Side-chain edits to a minibinder for a peptidyl-prolyl isomerase

The target was a peptidyl-prolyl cis-trans isomerase from the PVC group of bacteria, an enzyme of the kind that interconverts the isomers of peptide bonds preceding proline.

Target sequence: MDIRIVLKTSKGDIEATLFASKVPMTAANYLNLATKGFYDGLTFHRVIPDFMIQGGDPEGTGRGGPGYKFGDEFDPSLRHTKPGIFSMANSGPGTNGSQFFITHGPTIWLDGKHSVFGEVTKGMDVVNTISKGDKIVKIEILDSTTALFAAQSENLAKWNAVLKK

The starting design was a 76-residue minibinder: MKFSKKEKKHGKKVYKNMKKYFEENPDEPVTNIPGMFVSPNGEPLYFPDGVPIDEFFRRMEKFVKKYLDSDDDDDD

The site on the target combined a hydrophobic surface (I48, F51, M52, F101 and helical I108, W109 and L110) with charged side chains (R46, D50, R63, K113 and K132) and the loop from A89 to P93. The binder met it mainly with its first helix and the long loop that followed. All structures and effects on binding described here were computed, not measured. Each candidate was made from, and compared with, the best design so far, termed the incumbent.

The first candidate changed N to F at position 32 and I to G at position 33, and predicted binding was essentially unaffected. In the binder's loop, N32 had hydrogen-bonded to target R46, Q54 and G62. F32 kept the Q54 bond and lay against target N90, S91 and Q99, while both new residues formed backbone hydrogen bonds with N90. Gains may have offset losses, and the starting design remained the incumbent.

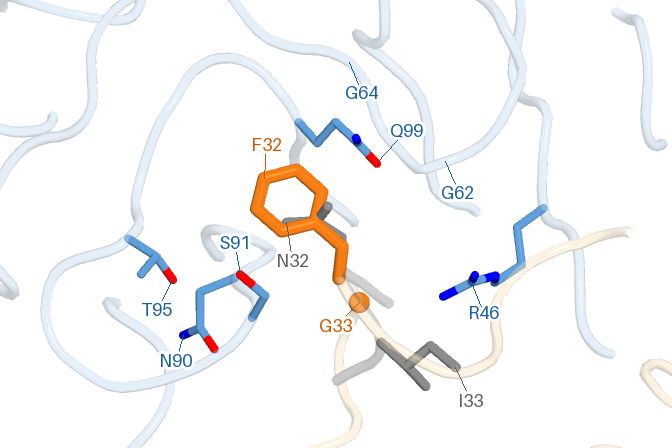
N to F at position 32 and I to G at position 33, with old side chains in gray, new ones in orange and target residues, including R46, N90 and Q99, in blue. In every panel, a dashed line is a polar contact in that particular model; the text counts only contacts that most of the models share.

With T to D at position 31 and F to L at position 47, predicted affinity went up. D31 preserved threonine's backbone hydrogen bond to target R46 and its contact with target R63, and added a salt bridge to R63. Position 47 only grazed target S91 with either side chain. The charge pair was the likelier cause, although it was not tested alone. Both edits were carried forward.

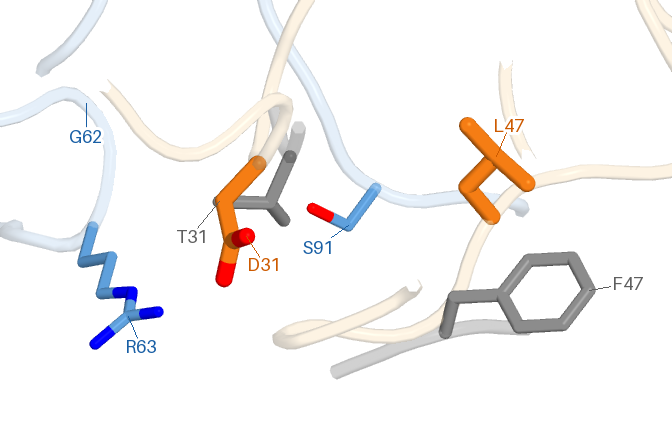
T to D at position 31 and F to L at position 47, with target G62, R63 and S91.

When K to P at position 13 and Y to F at position 21 were modeled, the complex was greatly destabilized. Both lay in the first helix. Proline, which tends to disrupt helices, gave up the salt bridge from K13 to target D50. F21 still rested against target R46 and I48 but, lacking a hydroxyl, lost the hydrogen bonds to target K132 and the H45 backbone. Either edit could have been responsible, and neither was kept.

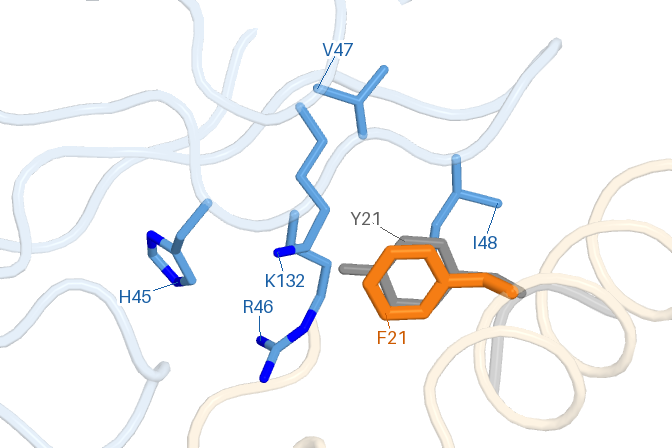
Y to F at position 21, with target H45, R46, I48 and K132.

Under H to Q at position 10 and L to I at position 47, computed binding was about the same. Glutamine retained histidine's hydrogen bond to the target D50 backbone, lost the one to target P106 and touched target W109. I47 made no persistent contact. Another polar side chain thus seemed acceptable at this helical position, but the incumbent stayed.

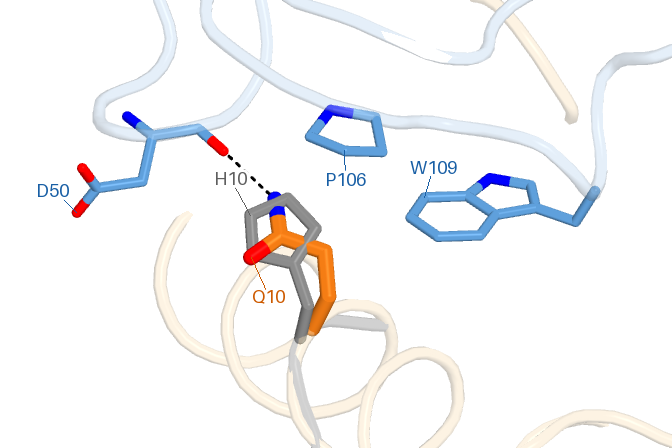
H to Q at position 10, with target D50, P106 and W109.

The next candidate changed M to E at position 18 and E to G at position 28, and predicted affinity fell sharply. Helical M18 had lain against target I48 and F51; glutamate left I48 and paired with target R46. Glycine removed the salt bridges from E28 to target R46 and K132, and binder Y21 lost its hydrogen bonds. The new charge pair apparently could not compensate, and both edits were discarded.

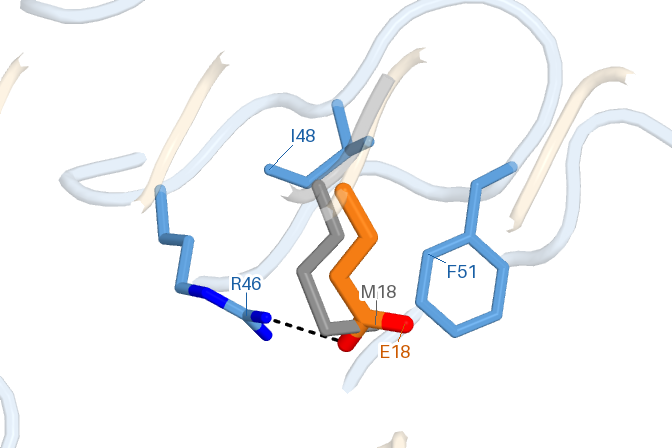
M to E at position 18, with target R46, I48 and F51.

When N to Y at position 25 was modeled, the complex was stabilized. This loop asparagine had scarcely reached target K132, whereas tyrosine lay against it, and binder P34 gained contact with target H114. An aromatic ring can cover the aliphatic part of a lysine, which plausibly explained the gain. Y25 joined the incumbent.

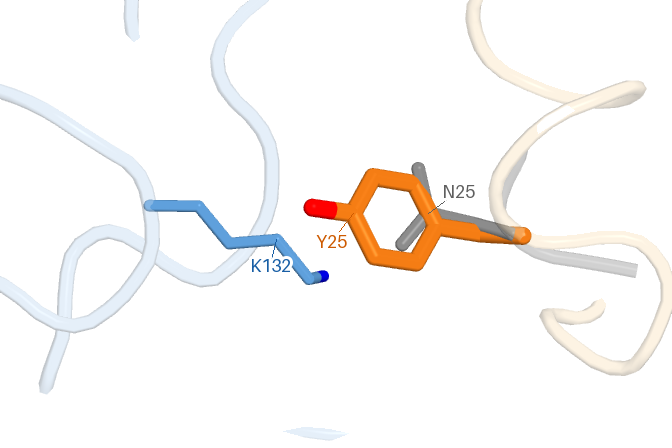
N to Y at position 25, with target K132.

Under E to H at position 28, predicted binding was far worse. Histidine still touched target K132, but the salt bridges to it and to target R46 disappeared, as did the hydrogen bond from binder Y21 to K132. Together with the earlier glycine variant, this suggested that the loop needed a negative charge between these basic residues. E28 was retained.

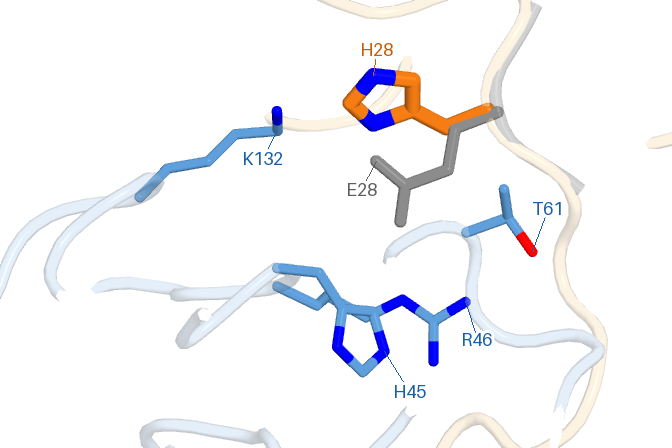
E to H at position 28, with target R46 and K132.

With N to S at position 17 and Y to V at position 46, computed affinity went down. The shorter serine kept the helix's hydrogen bond to the target P49 backbone but lost that to target D50. Valine abandoned the contacts that the tyrosine had made with target G92 and P93. The two losses could not be separated, and the incumbent stood.

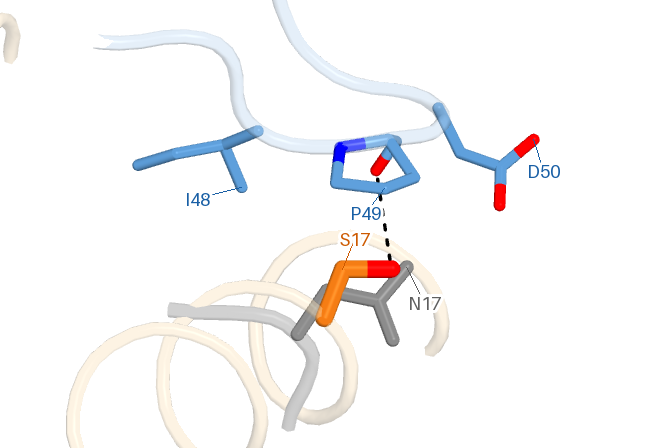
N to S at position 17, with target I48, P49 and D50.

When D to A at position 49 was modeled, the complex was destabilized. Neither residue had a lasting target contact at this loop position. Elsewhere, binder P34 left target H114 and binder F63 left target W109, while binder G35 and F37 gained contacts. These shifts offered no clear explanation, and the edit was dropped.

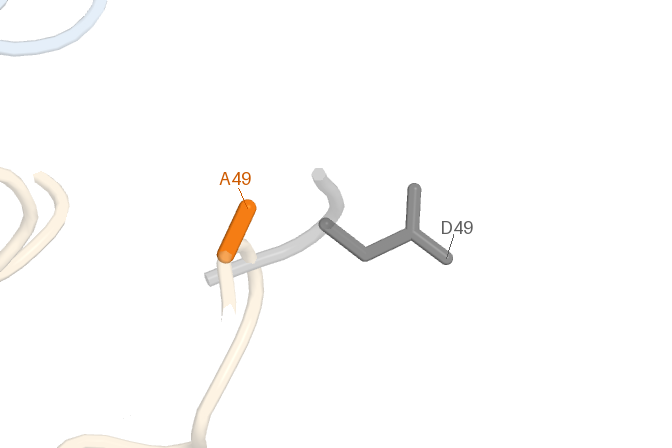
D to A at position 49, with no target residue near enough to be drawn.

Under E to Q at position 7 and I to M at position 33, predicted binding was better. Helical Q7 made less contact with target I108 than glutamate had. M33 kept isoleucine's contacts with target R46 and I48 and extended to F51, while binder P34 withdrew from target F51 and M52. A longer, flexible side chain may have fitted this hydrophobic surface better, though the edits were not separated. Both entered the incumbent.

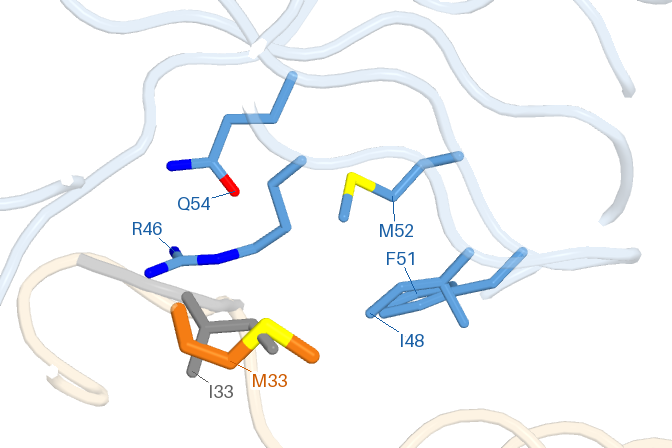
I to M at position 33, with target R46, I48, F51 and M52.

With M to P at position 36, predicted affinity declined. Proline touched target W109 as methionine had, but the neighboring binder residues suffered: F37 lost its backbone hydrogen bond to target K113, and P34 parted from target H114. Proline's restricted backbone may have reshaped the loop. M36 was kept.

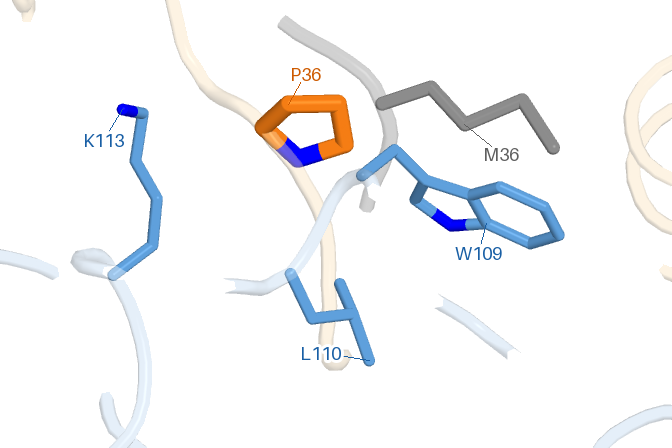
M to P at position 36, with target W109, L110 and K113.

When M to P at position 36 was modeled with D to A at position 49, the complex was destabilized. In this incumbent, binder D49 hydrogen-bonded to target S91, which alanine could not do. P36 stayed against target W109, but the loop lost contacts with target L110, K113 and H114. The decline resembled that with proline alone, leaving the alanine's share unclear. Neither edit was adopted.

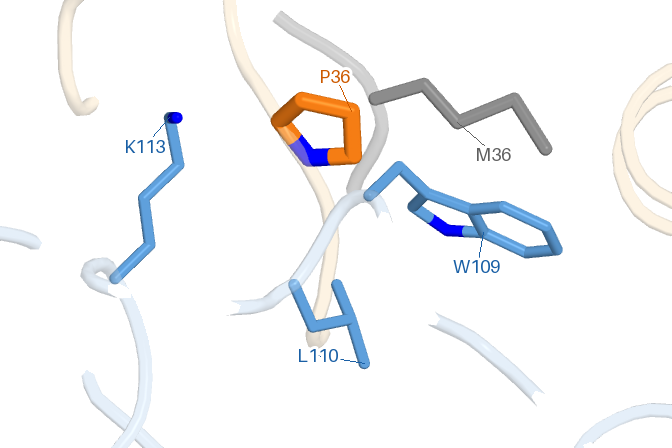
M to P at position 36, shown with target W109, L110 and K113.

Under N to S at position 17 and M to P at position 36, modeled binding was much worse, and the pair was rejected. S17 lacked the hydrogen bond to target D50, and binder F37 again lost its bond to target K113. The drop exceeded that with proline alone, suggesting a cost for serine in this setting, although proline alone had also displaced the D50 bond.

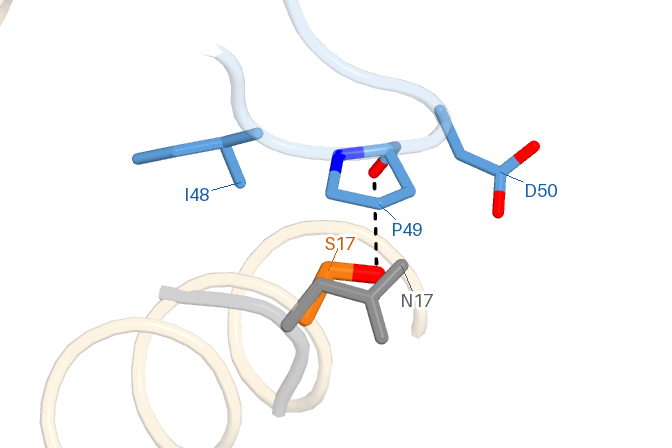
N to S at position 17, shown with target P49 and D50.

N to S at position 17 and Y to V at position 46 were then applied to the current incumbent, and predicted affinity went down. As before, serine held the target P49 backbone but not D50. Valine only brushed target S91, apparently too short to replace the ring against target G92 and P93. The incumbent was unchanged.

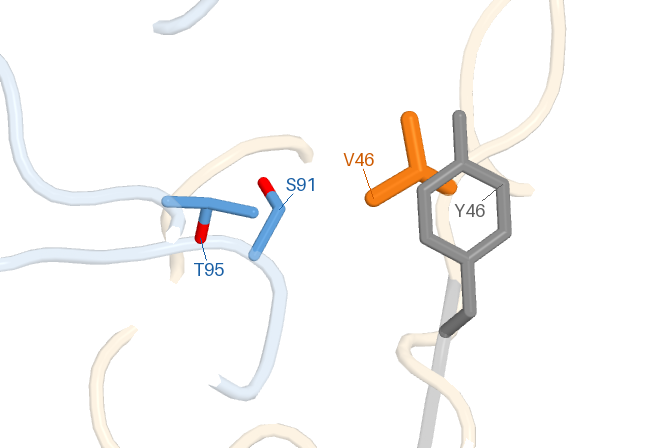
Y to V at position 46, with target S91 and T95 and the old binder superimposed on the new pose.

When M to P at position 36 was modeled with D to A at position 74, the complex was destabilized. Position 74, in the binder's acidic tail, had no stable target contact before or after. P36 remained on target W109, and the loop contacts with target K113 and H114 were again lost, so proline probably sufficed to explain the result. Both edits were set aside.

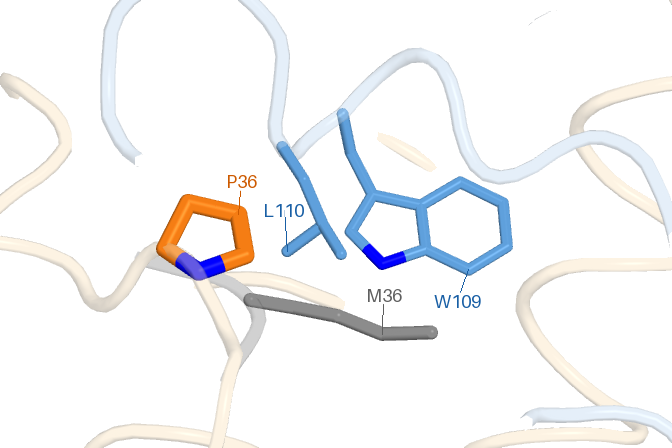
M to P at position 36, beside target W109 and L110.

Under F to A at position 3 and N to Q at position 32, predicted binding was far worse, and neither edit was kept. Alanine removed the ring's contact with target I108. Glutamine stayed against target N90 and Q99 but exchanged asparagine's hydrogen bonds to target G62 and S91 for bonds to R46 and G64. Since phenylalanine had been tolerated at position 32 alongside G33, size alone was an unlikely explanation, and the loss of F3 may have contributed.

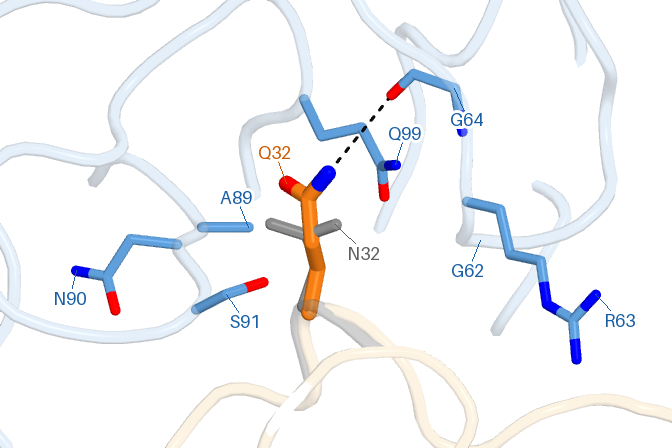
N to Q at position 32, with target G62, G64, N90, S91 and Q99.

With Y to V at position 46 alone, computed affinity fell steeply, and the edit was rejected. Contact with target G92 and P93 gave way to a glancing approach to S91, and binder P34 left target L110 and H114. A flat ring probably suited this glycine-proline surface better than a short branched side chain. The contacts did not explain why the loss was milder with S17 present, which left the value of N17 uncertain.

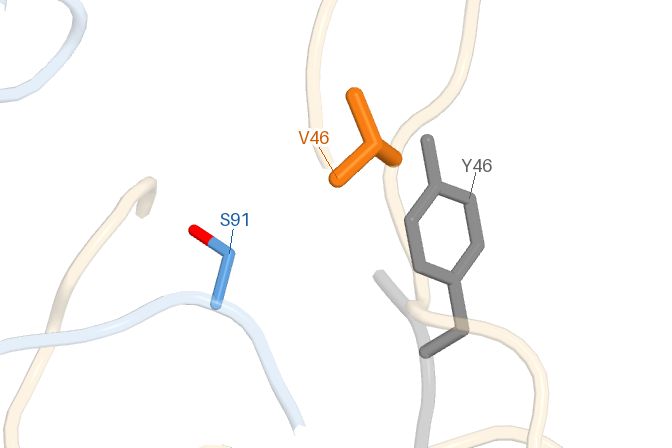
Y to V at position 46, with target S91 and the old binder overlaid on the new pose.

The best design overall was therefore the incumbent carrying Q7, Y25, D31, M33 and L47. Its interface was modeled with confidence, and it was predicted to bind far better than the starting design.

Final sequence: MKFSKKQKKHGKKVYKNMKKYFEEYPDEPVDNMPGMFVSPNGEPLYLPDGVPIDEFFRRMEKFVKKYLDSDDDDDD

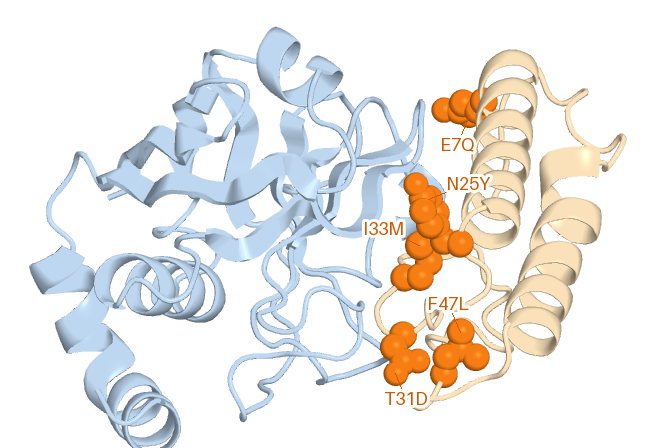
The final complex, with the target in pale blue, the binder in pale orange and side chains that differ from the start as orange spheres.

The predictions favored a binder that met the target's basic residues with acids and covered its nonpolar surfaces with sizeable side chains. Single edits gave the firmest support: glutamate at binder position 28 for target R46 and K132, tyrosine at 25 against K132, tyrosine at 46 over target G92 and P93, and methionine rather than proline at 36 beside target W109. Paired edits pointed, less securely, to aspartate at 31 for target R63, methionines at 18 and 33 for target I48 and F51, and phenylalanine at 3 for target I108. They also favored keeping the hydrogen-bonding binder residues K13, Y21 and N32, and perhaps N17, while positions 10 and 47 tolerated conservative changes. The models disfavored removing the charge at position 28, shrinking the ring at 46, replacing the aspartate at 49 with alanine, and placing proline at 36 or, probably, within the first helix.